# Antibody Fv against a fungal peptidylprolyl isomerase

The starting design was an antibody Fv modelled against a peptidylprolyl isomerase from Dikarya, possibly a single domain of that protein. All structures and outcomes described here were computed predictions, and none was measured in a lab.

Target sequence: MHFSTPLFLTLASVVSLAFAEVNIEVTKTVECTRKTQRGDTIEVHYRGTLAADGSEFDASYNRGKPLSFRVGQGMVIKGWDEGLLDMCVGEQRTLTIPPDFAYGDRGMPPVIPPKATLIFTTELMGIDGVKKDEL

Starting design: VH: QITLKESGPTLVKPTQTLTLTCTVSGFDVSEYILNWIRQPPGKALEWLGVIAYNDAKLYNAAFMSRLTITKDNSKNQVVLTMNNMDPVDTATYYCARQDFGPSPVALDYWGQGTLVTVSS VL: DIQMTQSPSSLSASVGDRVTITCKASQDIKDYLAWYQQKPGKAPKLLIYDADNRHTGVPDRFSGSGYGTDFTFTISSLQPEDIATYFCQQDLGEQWTFGQGTKLEIK

Predicted complex (target, then binder):
Amino acid sequence: MHFSTPLFLTLASVVSLAFAEVNIEVTKTVECTRKTQRGDTIEVHYRGTLAADGSEFDASYNRGKPLSFRVGQGMVIKGWDEGLLDMCVGEQRTLTIPPDFAYGDRGMPPVIPPKATLIFTTELMGIDGVKKDEL
Amino acid sequence: QITLKESGPTLVKPTQTLTLTCTVSGFDVSEYILNWIRQPPGKALEWLGVIAYNDAKLYNAAFMSRLTITKDNSKNQVVLTMNNMDPVDTATYYCARQDFGPSPVALDYWGQGTLVTVSS
Amino acid sequence: DIQMTQSPSSLSASVGDRVTITCKASQDIKDYLAWYQQKPGKAPKLLIYDADNRHTGVPDRFSGSGYGTDFTFTISSLQPEDIATYFCQQDLGEQWTFGQGTKLEIK
């Protein structure tokens, strides 16, 4: 009984390990029947900021056109591949993406520092091959 | 179509300043990260430096005293300036694009390169 | 600087062969490694990023693996159009470095 204290500290250390997750906040809801799924080519407007200081590192709006990519295929950071599924055209989301789902310990110098949490505001503009009247 | 093209002198004398221009098409330099890389004949590629869309810069420490990377958004160009050229600086010089935002870290598109010879 | 050492320096193989190229980092770089293909007189082309992810449009016969210091690039069934020099590149931190390259030829 007098030797149990070290075991509690060991178990607490193992239990205290937390997984960082992508936080998905729907900021504009849209009702639809056709939602994004893995393998879709989607068109997304976005603005990316560093969580630490709110500084903008990228925005598709500055280019005047959305980013087009195949979701769920590793063409983007993990947080995007997870955070932009099951999404209706016209829906907006704020993604808070921890480093393990973004650029990790390496970052992307000189723009994104190591171990950065990223915040993306996103708007789904379209799903390729899906017409406006089919939504 | 995404293209990058390096242009500038092919022959430079020792001590002169080299200026190379990377002209891009299919994307804007104001929205991407551009790298300069060189390859001396028969040797490995050497990363020289990078300029981000917000003018943030990093240089290879071995060259940083002689390097300047700038961009001209209106011409869609990135410019490498390298002072005090020496025969050991003879190499093929490349520019390469690095995507950013939600994209993975990689040099996804490269120019064809331009050979610069440094000799008397 | 992190040194990247490729093996072999050159390689000759037959169409249909499995080809393996290795890259060793002088320190732990996790999976922060890319592979490039450069055909003679052509621009380098990205094949693999983050050690094992194929870039868009890269055929399934190209693959990468590894973590830490030891990395492998594989062509599962060599094709005639795969004649090129192949380079690894580490992209950990702020001082990127390349392997010296492996020249691949067809017998």

Numbering ran sequentially along each chain, without an antibody scheme. Heavy-chain CDR-H3 placed Pro102 in a hydrophobic pocket lined by target Tyr46, Leu67, Val76 and Trp80, with a backbone hydrogen bond to target Ile77. Heavy-chain Ile33 and CDR-H2 lay along the target loop carrying Met108, Pro110 and Val111. Light-chain Asp50 and Asp91 formed salt bridges with target Arg106, as did light-chain Lys30 with target Asp105.

## CDR-H1, CDR-H2 and the pocket entrance

The heavy-chain tyrosine 53 to tryptophan mutant outperformed the starting design in predicted binding. It became the template, the best design so far and the base for further substitutions. Tryptophan kept tyrosine's hydrogen bond to the target Phe57 backbone and its contact with target Val111. It also hydrogen-bonded to target Asp58 and rested against both Asp58 and Met108, so the larger ring probably covered this surface more fully.

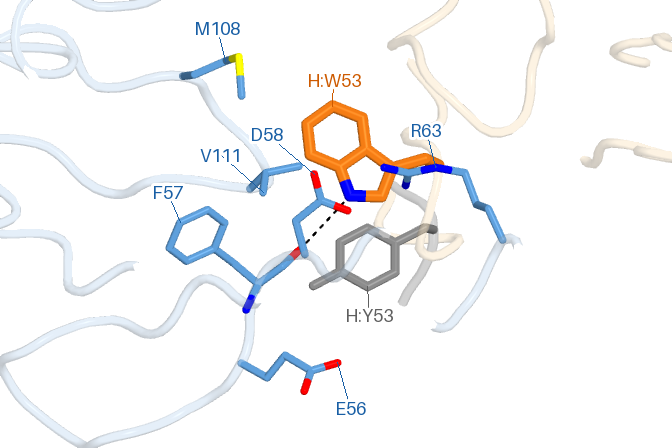
Heavy-chain tyrosine 53 (gray) to tryptophan (orange), with target residues including Phe57, Asp58, Met108 and Val111 in blue. These views use one predicted model apiece and draw its polar contacts as dashes; a bond that most other predictions lack is treated as absent in the text.

The effect of heavy-chain aspartate 28 to leucine was a reduction in predicted target engagement, and the template was kept. Aspartate had formed a salt bridge with target Lys65, whereas the uncharged leucine found no lasting partner. The pose shifted, and heavy-chain Leu58 and Pro104 lost contacts as well, so the cost may have extended beyond the missing charge.

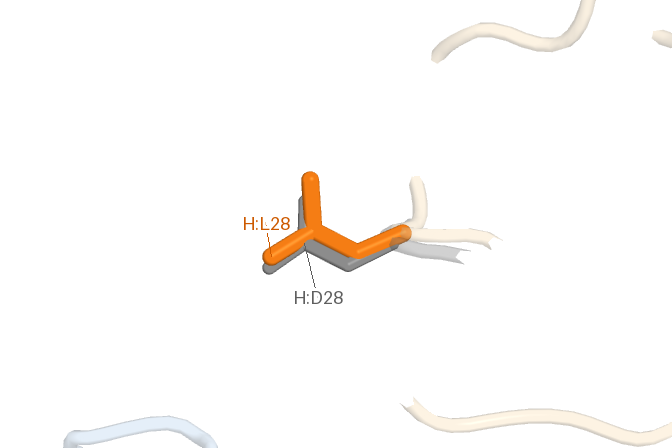
Heavy-chain aspartate 28 to leucine, with the old binder overlaid on the new pose and no target residue near enough to draw.

Together, heavy-chain serine 30 to lysine, tryptophan 53 to leucine and glycine 101 to alanine, with light-chain aspartate 50 to glutamate, enhanced predicted affinity. This mutant became the template. In a shifted pose, heavy-chain Ala101 fitted against target Phe57 and Tyr103, where glycine had made only glancing contact. Light-chain Glu50 preserved the salt bridge to target Arg106, while heavy-chain Leu53 merely grazed the target and Lys30 made no steady contact. The added methyl group may have offset the lost tryptophan contacts and a broken salt bridge at heavy-chain Asp28, but no substitution was tested alone.

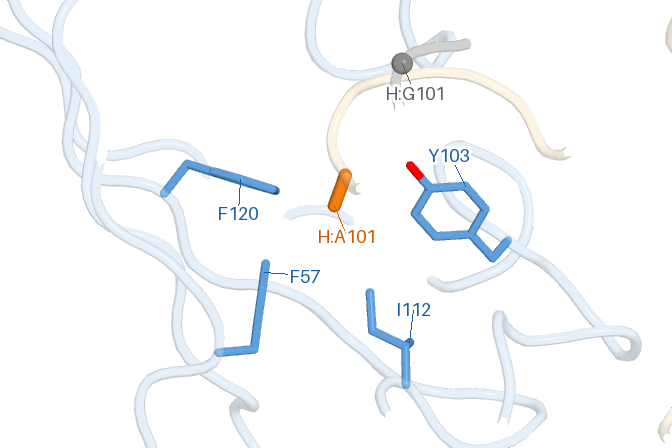
Heavy-chain glycine 101 to alanine near target Phe57, Tyr103, Ile112 and Phe120, with the old binder overlaid on the new pose.

## CDR-H3 and the neighbouring light-chain loops

The mutant combining heavy-chain phenylalanine 100 to tryptophan and valine 105 to isoleucine with light-chain glutamate 50 to arginine fell far short of the template in predicted binding. It could not be placed reliably on the target, so its contacts were unknown. Putting a positive charge where glutamate had paired with target Arg106 was a plausible cause, although both heavy-chain substitutions also enlarged side chains that already lay against the target.

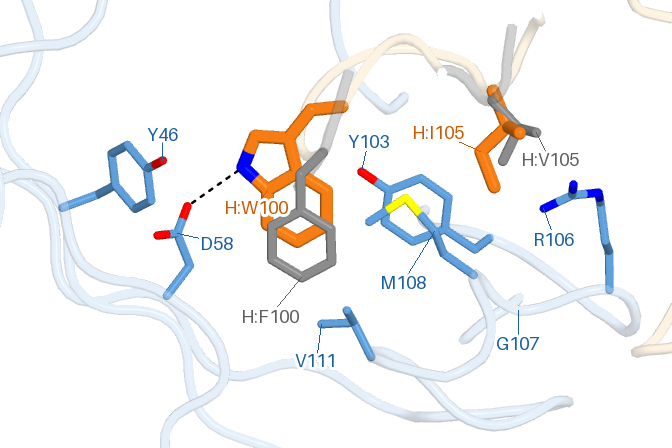
Heavy-chain phenylalanine 100 to tryptophan and valine 105 to isoleucine, shown with target Asp58, Tyr103, Arg106 and Met108.

With heavy-chain alanine 101 to tryptophan, plus light-chain glycine 93 to tryptophan and glutamate 94 to leucine, modelled engagement was greatly reduced. Heavy-chain Trp101 reached more of the target than alanine had, but its neighbour Phe100 lost target Phe57, Asp58 and Val111, which suggested that the rings competed for space. Neither new light-chain residue held a contact, and glutamate's contact with target Pro109 was gone.

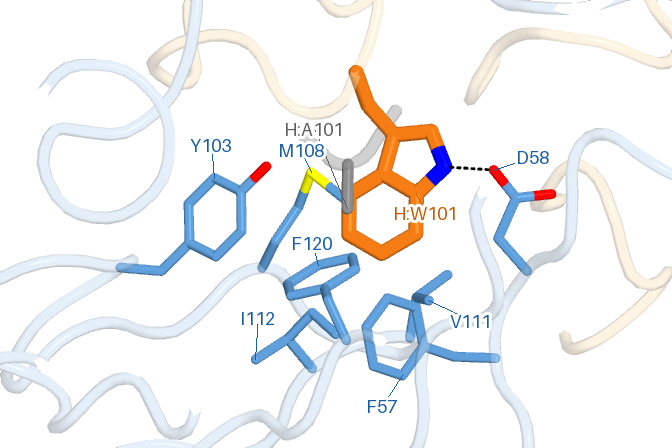
Heavy-chain alanine 101 to tryptophan among target Phe57, Asp58, Tyr103, Met108 and Ile112.

Heavy-chain leucine 58 to phenylalanine and phenylalanine 100 to methionine, with light-chain tyrosine 32 to glutamine, sharply reduced predicted affinity. The pose changed, taking heavy-chain residue 58 from target Pro109 and Pro110 to Gln73 and Met75. Heavy-chain Met100 lay against target Val76, Ile77 and Tyr103, away from phenylalanine's former patch. Light-chain Gln32 lacked tyrosine's contact with target Arg106, and light-chain Lys30 and Glu50 lost their salt bridges, so the disruption appeared widespread.

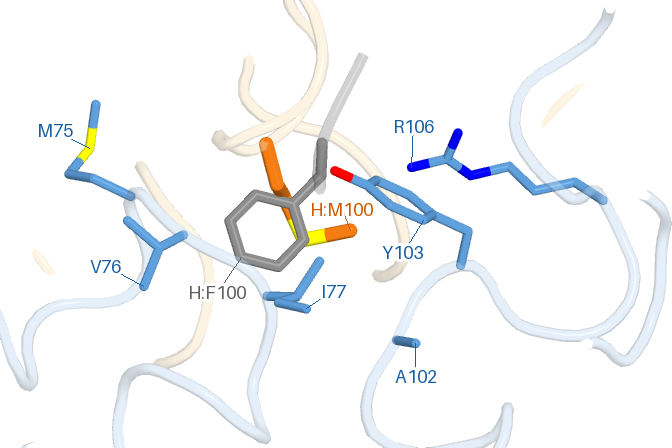
Heavy-chain phenylalanine 100 to methionine near target Val76, Ile77 and Tyr103, with the old binder overlaid on the new pose.

The heavy-chain proline 102 to phenylalanine mutant underperformed the template by a wide margin in predicted binding. Proline had nestled among target Tyr46, Leu67, Val76, Trp80 and Phe120, its backbone hydrogen-bonded to target Ile77 and Tyr103. Phenylalanine kept only the Leu67 contact, and the flanking loop residues lost interactions too. The pocket apparently suited proline's compact ring and constrained backbone, which hydrophobic bulk could not replace.

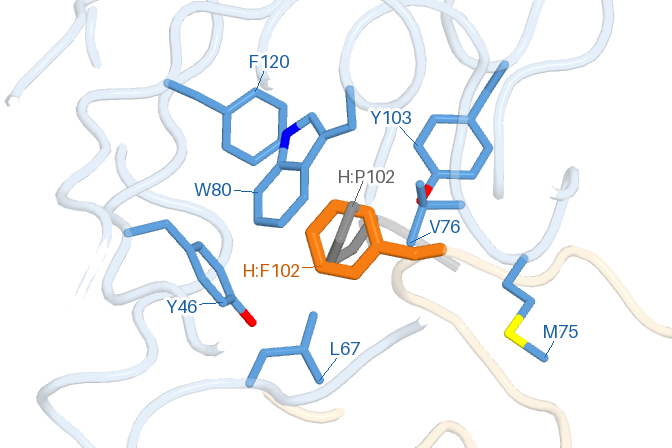
Heavy-chain proline 102 to phenylalanine, shown with target Tyr46, Leu67, Val76, Trp80 and Phe120.

The joint effect of heavy-chain alanine 101 to leucine, proline 102 to serine and valine 105 to leucine was a large drop in computed engagement. Heavy-chain Leu105 retained valine's partners, but Leu101 and Ser102 only skimmed the pocket, and proline's backbone hydrogen bonds disappeared. This pointed to the loop tip without separating the substitutions.

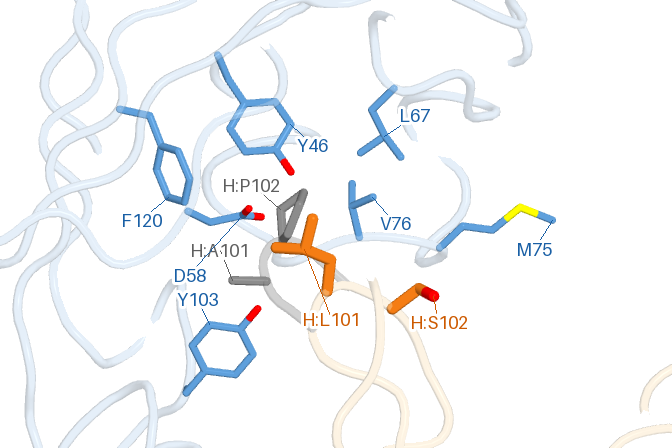
Heavy-chain alanine 101 to leucine and proline 102 to serine, shown with target Tyr46, Leu67, Met75, Val76 and Tyr103.

The heavy-chain valine 105 to glutamine substitution greatly reduced predicted affinity. Valine had sat against target Tyr103, Arg106 and Met108, and glutamine kept the arginine and methionine but lost the tyrosine. That modest change did not fully explain so large a drop, though burying a polar amide in a site suited to valine may have been costly.

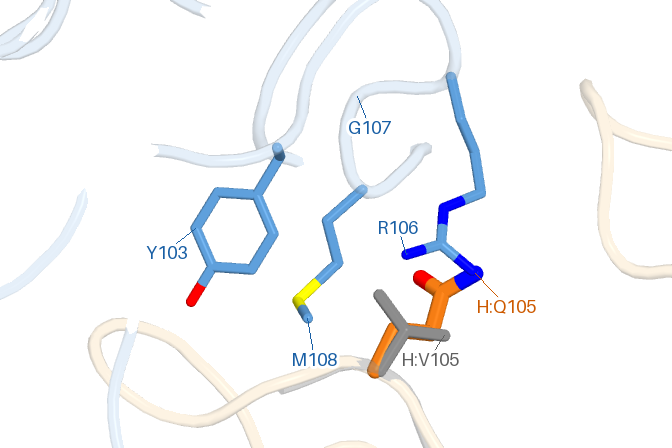
Heavy-chain valine 105 to glutamine beside target Tyr103, Arg106, Gly107 and Met108.

A mutant carrying heavy-chain asparagine 54 to phenylalanine and serine 103 to phenylalanine, with light-chain tyrosine 32 to tryptophan and glutamate 50 to tyrosine, trailed far behind the template in predicted binding. Heavy-chain Phe103 gained target Leu67 and Val76, while heavy-chain Phe54 found no partner. Light-chain Trp32 met target Ala102, Tyr103 and Gly104 instead of Arg106, and light-chain Tyr50 could not replace the salt bridge. Heavy-chain Pro102 also lost target Tyr46, so the new aromatic contacts seemed to come at the expense of more useful ones.

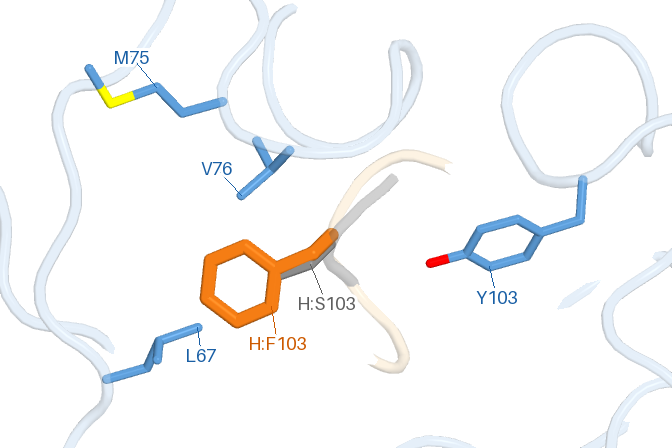
Heavy-chain serine 103 to phenylalanine near target Leu67, Met75, Val76 and Tyr103.

With heavy-chain phenylalanine 100 to tryptophan and valine 105 to glycine, plus light-chain asparagine 53 to aspartate, modelled engagement was much lower than the template's. Tryptophan kept most of phenylalanine's partners, and light-chain residue 53 had no stable contact in either form. Glycine, lacking a side chain, lost target Tyr103 and scarcely reached Arg106 and Met108. The resulting gap was a likely contributor, though it was not tested alone.

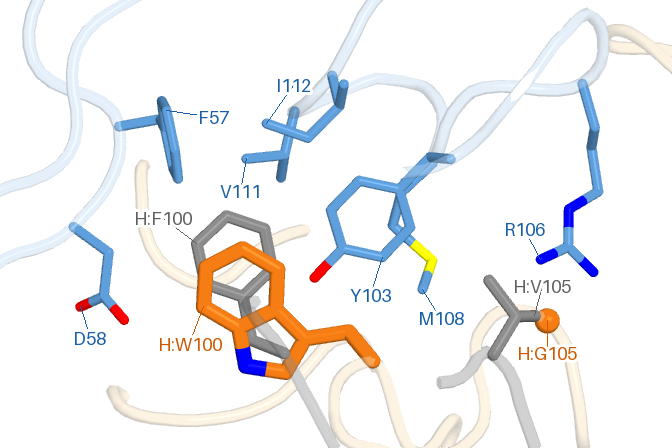
Heavy-chain phenylalanine 100 to tryptophan and valine 105 to glycine, shown with target Phe57, Asp58, Tyr103, Arg106 and Met108.

The heavy-chain proline 104 to serine substitution strongly reduced expected affinity, again leaving the template unchanged. Proline had leaned on target Met75 and Val76, whereas serine held no contact. Heavy-chain Pro102 lost its hydrogen bond to target Tyr103, and heavy-chain Val105 no longer packed against that residue, suggesting that Pro104 had also braced the loop.

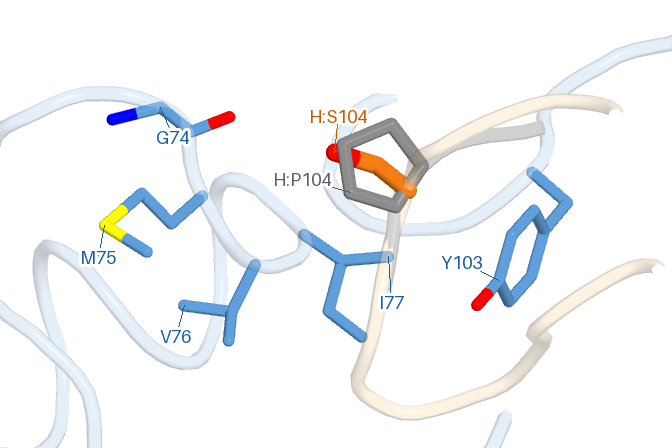
Heavy-chain proline 104 to serine near target Gly74, Met75, Val76 and Ile77.

The mutant with heavy-chain leucine 53 to tryptophan, alanine 101 to proline and serine 103 to methionine outperformed the template in predicted binding and replaced it. Heavy-chain Trp53 restored the hydrogen bond to the target Phe57 backbone. Heavy-chain Pro101 kept alanine's partners, added target Met108 and Ile112, and made a backbone hydrogen bond to target Tyr46. Heavy-chain Met103 retained serine's backbone hydrogen bond and reached target Leu67, while heavy-chain Phe100 traded target Phe57 and Asp58 for Arg63 and Leu67. A stiffer loop and fuller packing may both have helped, but the gain belonged to the combination.

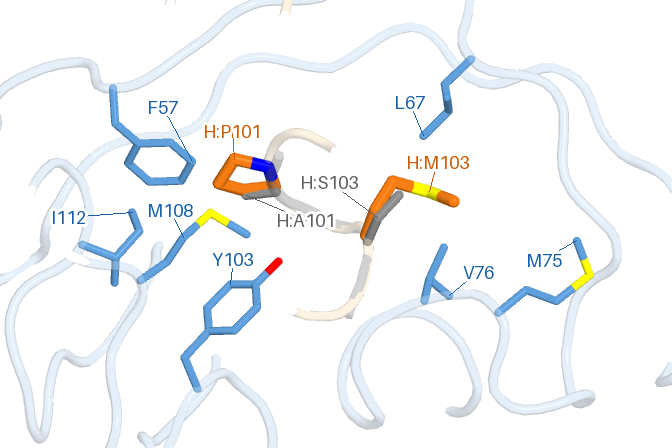
Heavy-chain alanine 101 to proline and serine 103 to methionine among target Phe57, Leu67, Tyr103, Met108 and Ile112.

On this new template, the effect of heavy-chain proline 102 to serine was a large reduction in predicted engagement. Serine only brushed target Met75, giving up proline's pocket contacts and its hydrogen bonds to target Ile77 and Tyr103. Tested alone this time, the small polar residue apparently could neither fill the pocket nor hold the turn, and it was not kept.

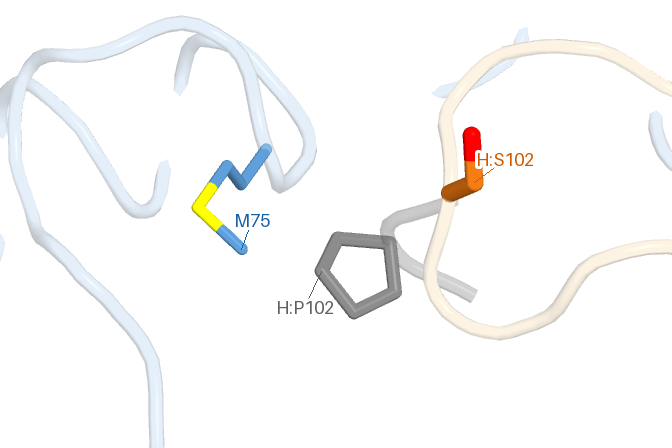
Heavy-chain proline 102 to serine beside target Met75, with the old binder overlaid on the new pose.

## CDR-L3 and the edge of CDR-H2

The light-chain glycine 93 to glutamate substitution was about neutral for predicted affinity and was not adopted. Glycine had lightly touched target Arg106 and Pro109, and glutamate formed no steady contact despite the nearby positive charge. Light-chain Tyr32 lost its hydrogen bond to the target Asp105 backbone at little apparent cost.

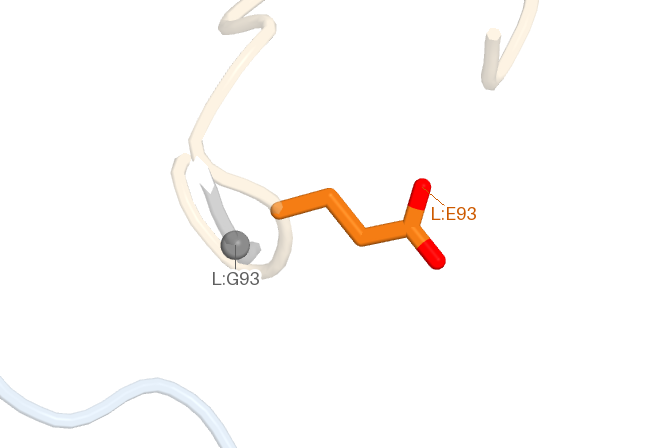
Light-chain glycine 93 to glutamate, with no target residue near enough to draw.

The heavy-chain asparagine 54 to lysine mutant roughly paralleled the template in predicted binding, so the template stayed. A faint contact with target Val111 gave way to a faint one with target Glu56, without a salt bridge. Some contacts along the target's Met108 to Pro110 stretch were lost, perhaps partly offset by heavy-chain Ala52 meeting target Pro110.

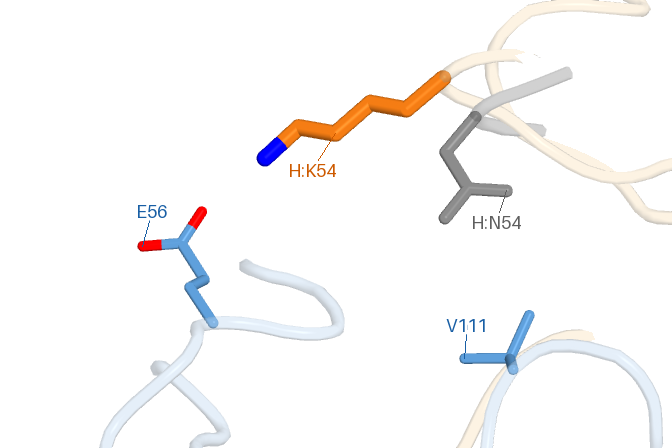
Heavy-chain asparagine 54 to lysine near target Glu56 and Val111.

## The whole interface

The best design overall was the last template, which was predicted to bind far better than the start. It carried heavy-chain Lys30, Trp53, Pro101 and Met103, and light-chain Glu50.

Final design: VH: QITLKESGPTLVKPTQTLTLTCTVSGFDVKEYILNWIRQPPGKALEWLGVIAWNDAKLYNAAFMSRLTITKDNSKNQVVLTMNNMDPVDTATYYCARQDFPPMPVALDYWGQGTLVTVSS VL: DIQMTQSPSSLSASVGDRVTITCKASQDIKDYLAWYQQKPGKAPKLLIYEADNRHTGVPDRFSGSGYGTDFTFTISSLQPEDIATYFCQQDLGEQWTFGQGTKLEIK

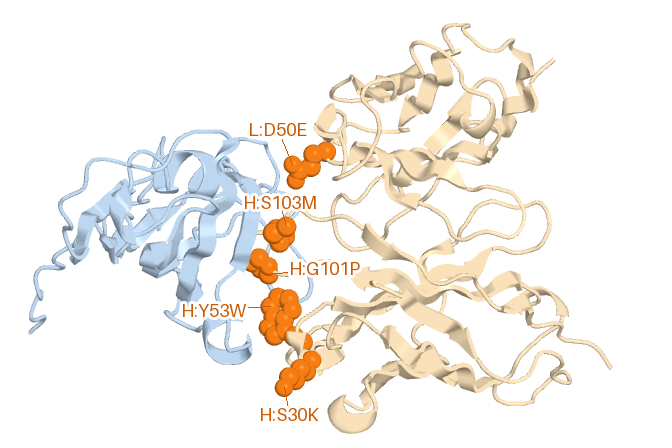
The final complex, with the target in pale blue, the binder in pale orange and side chains that differ from the start as orange spheres.

The predictions favored a compact, proline-rich CDR-H3 in the target's hydrophobic pocket. Single substitutions gave the clearest support for heavy-chain Pro102 inside the pocket, Pro104 against target Met75, and the small nonpolar heavy-chain Val105 against target Tyr103, Arg106 and Met108. Evidence from combinations favored alanine or proline at heavy-chain position 101 and accommodated methionine at 103.

Around that core, the predictions favored tryptophan over tyrosine at heavy-chain position 53. The best-predicted designs also retained heavy-chain Phe100 and acidic residues at light-chain positions 50 and 91, facing target Arg106. Added charges at light-chain 93 and heavy-chain 54 brought no predicted gain.

The substitutions most clearly disfavored were serine or phenylalanine at heavy-chain 102, serine at 104 and glutamine at 105, with a smaller penalty for leucine at 28. Bulky residues at heavy-chain 101, replacement of heavy-chain Phe100 and loss of the acid at light-chain 50 also accompanied large predicted losses, although each was seen only alongside other substitutions.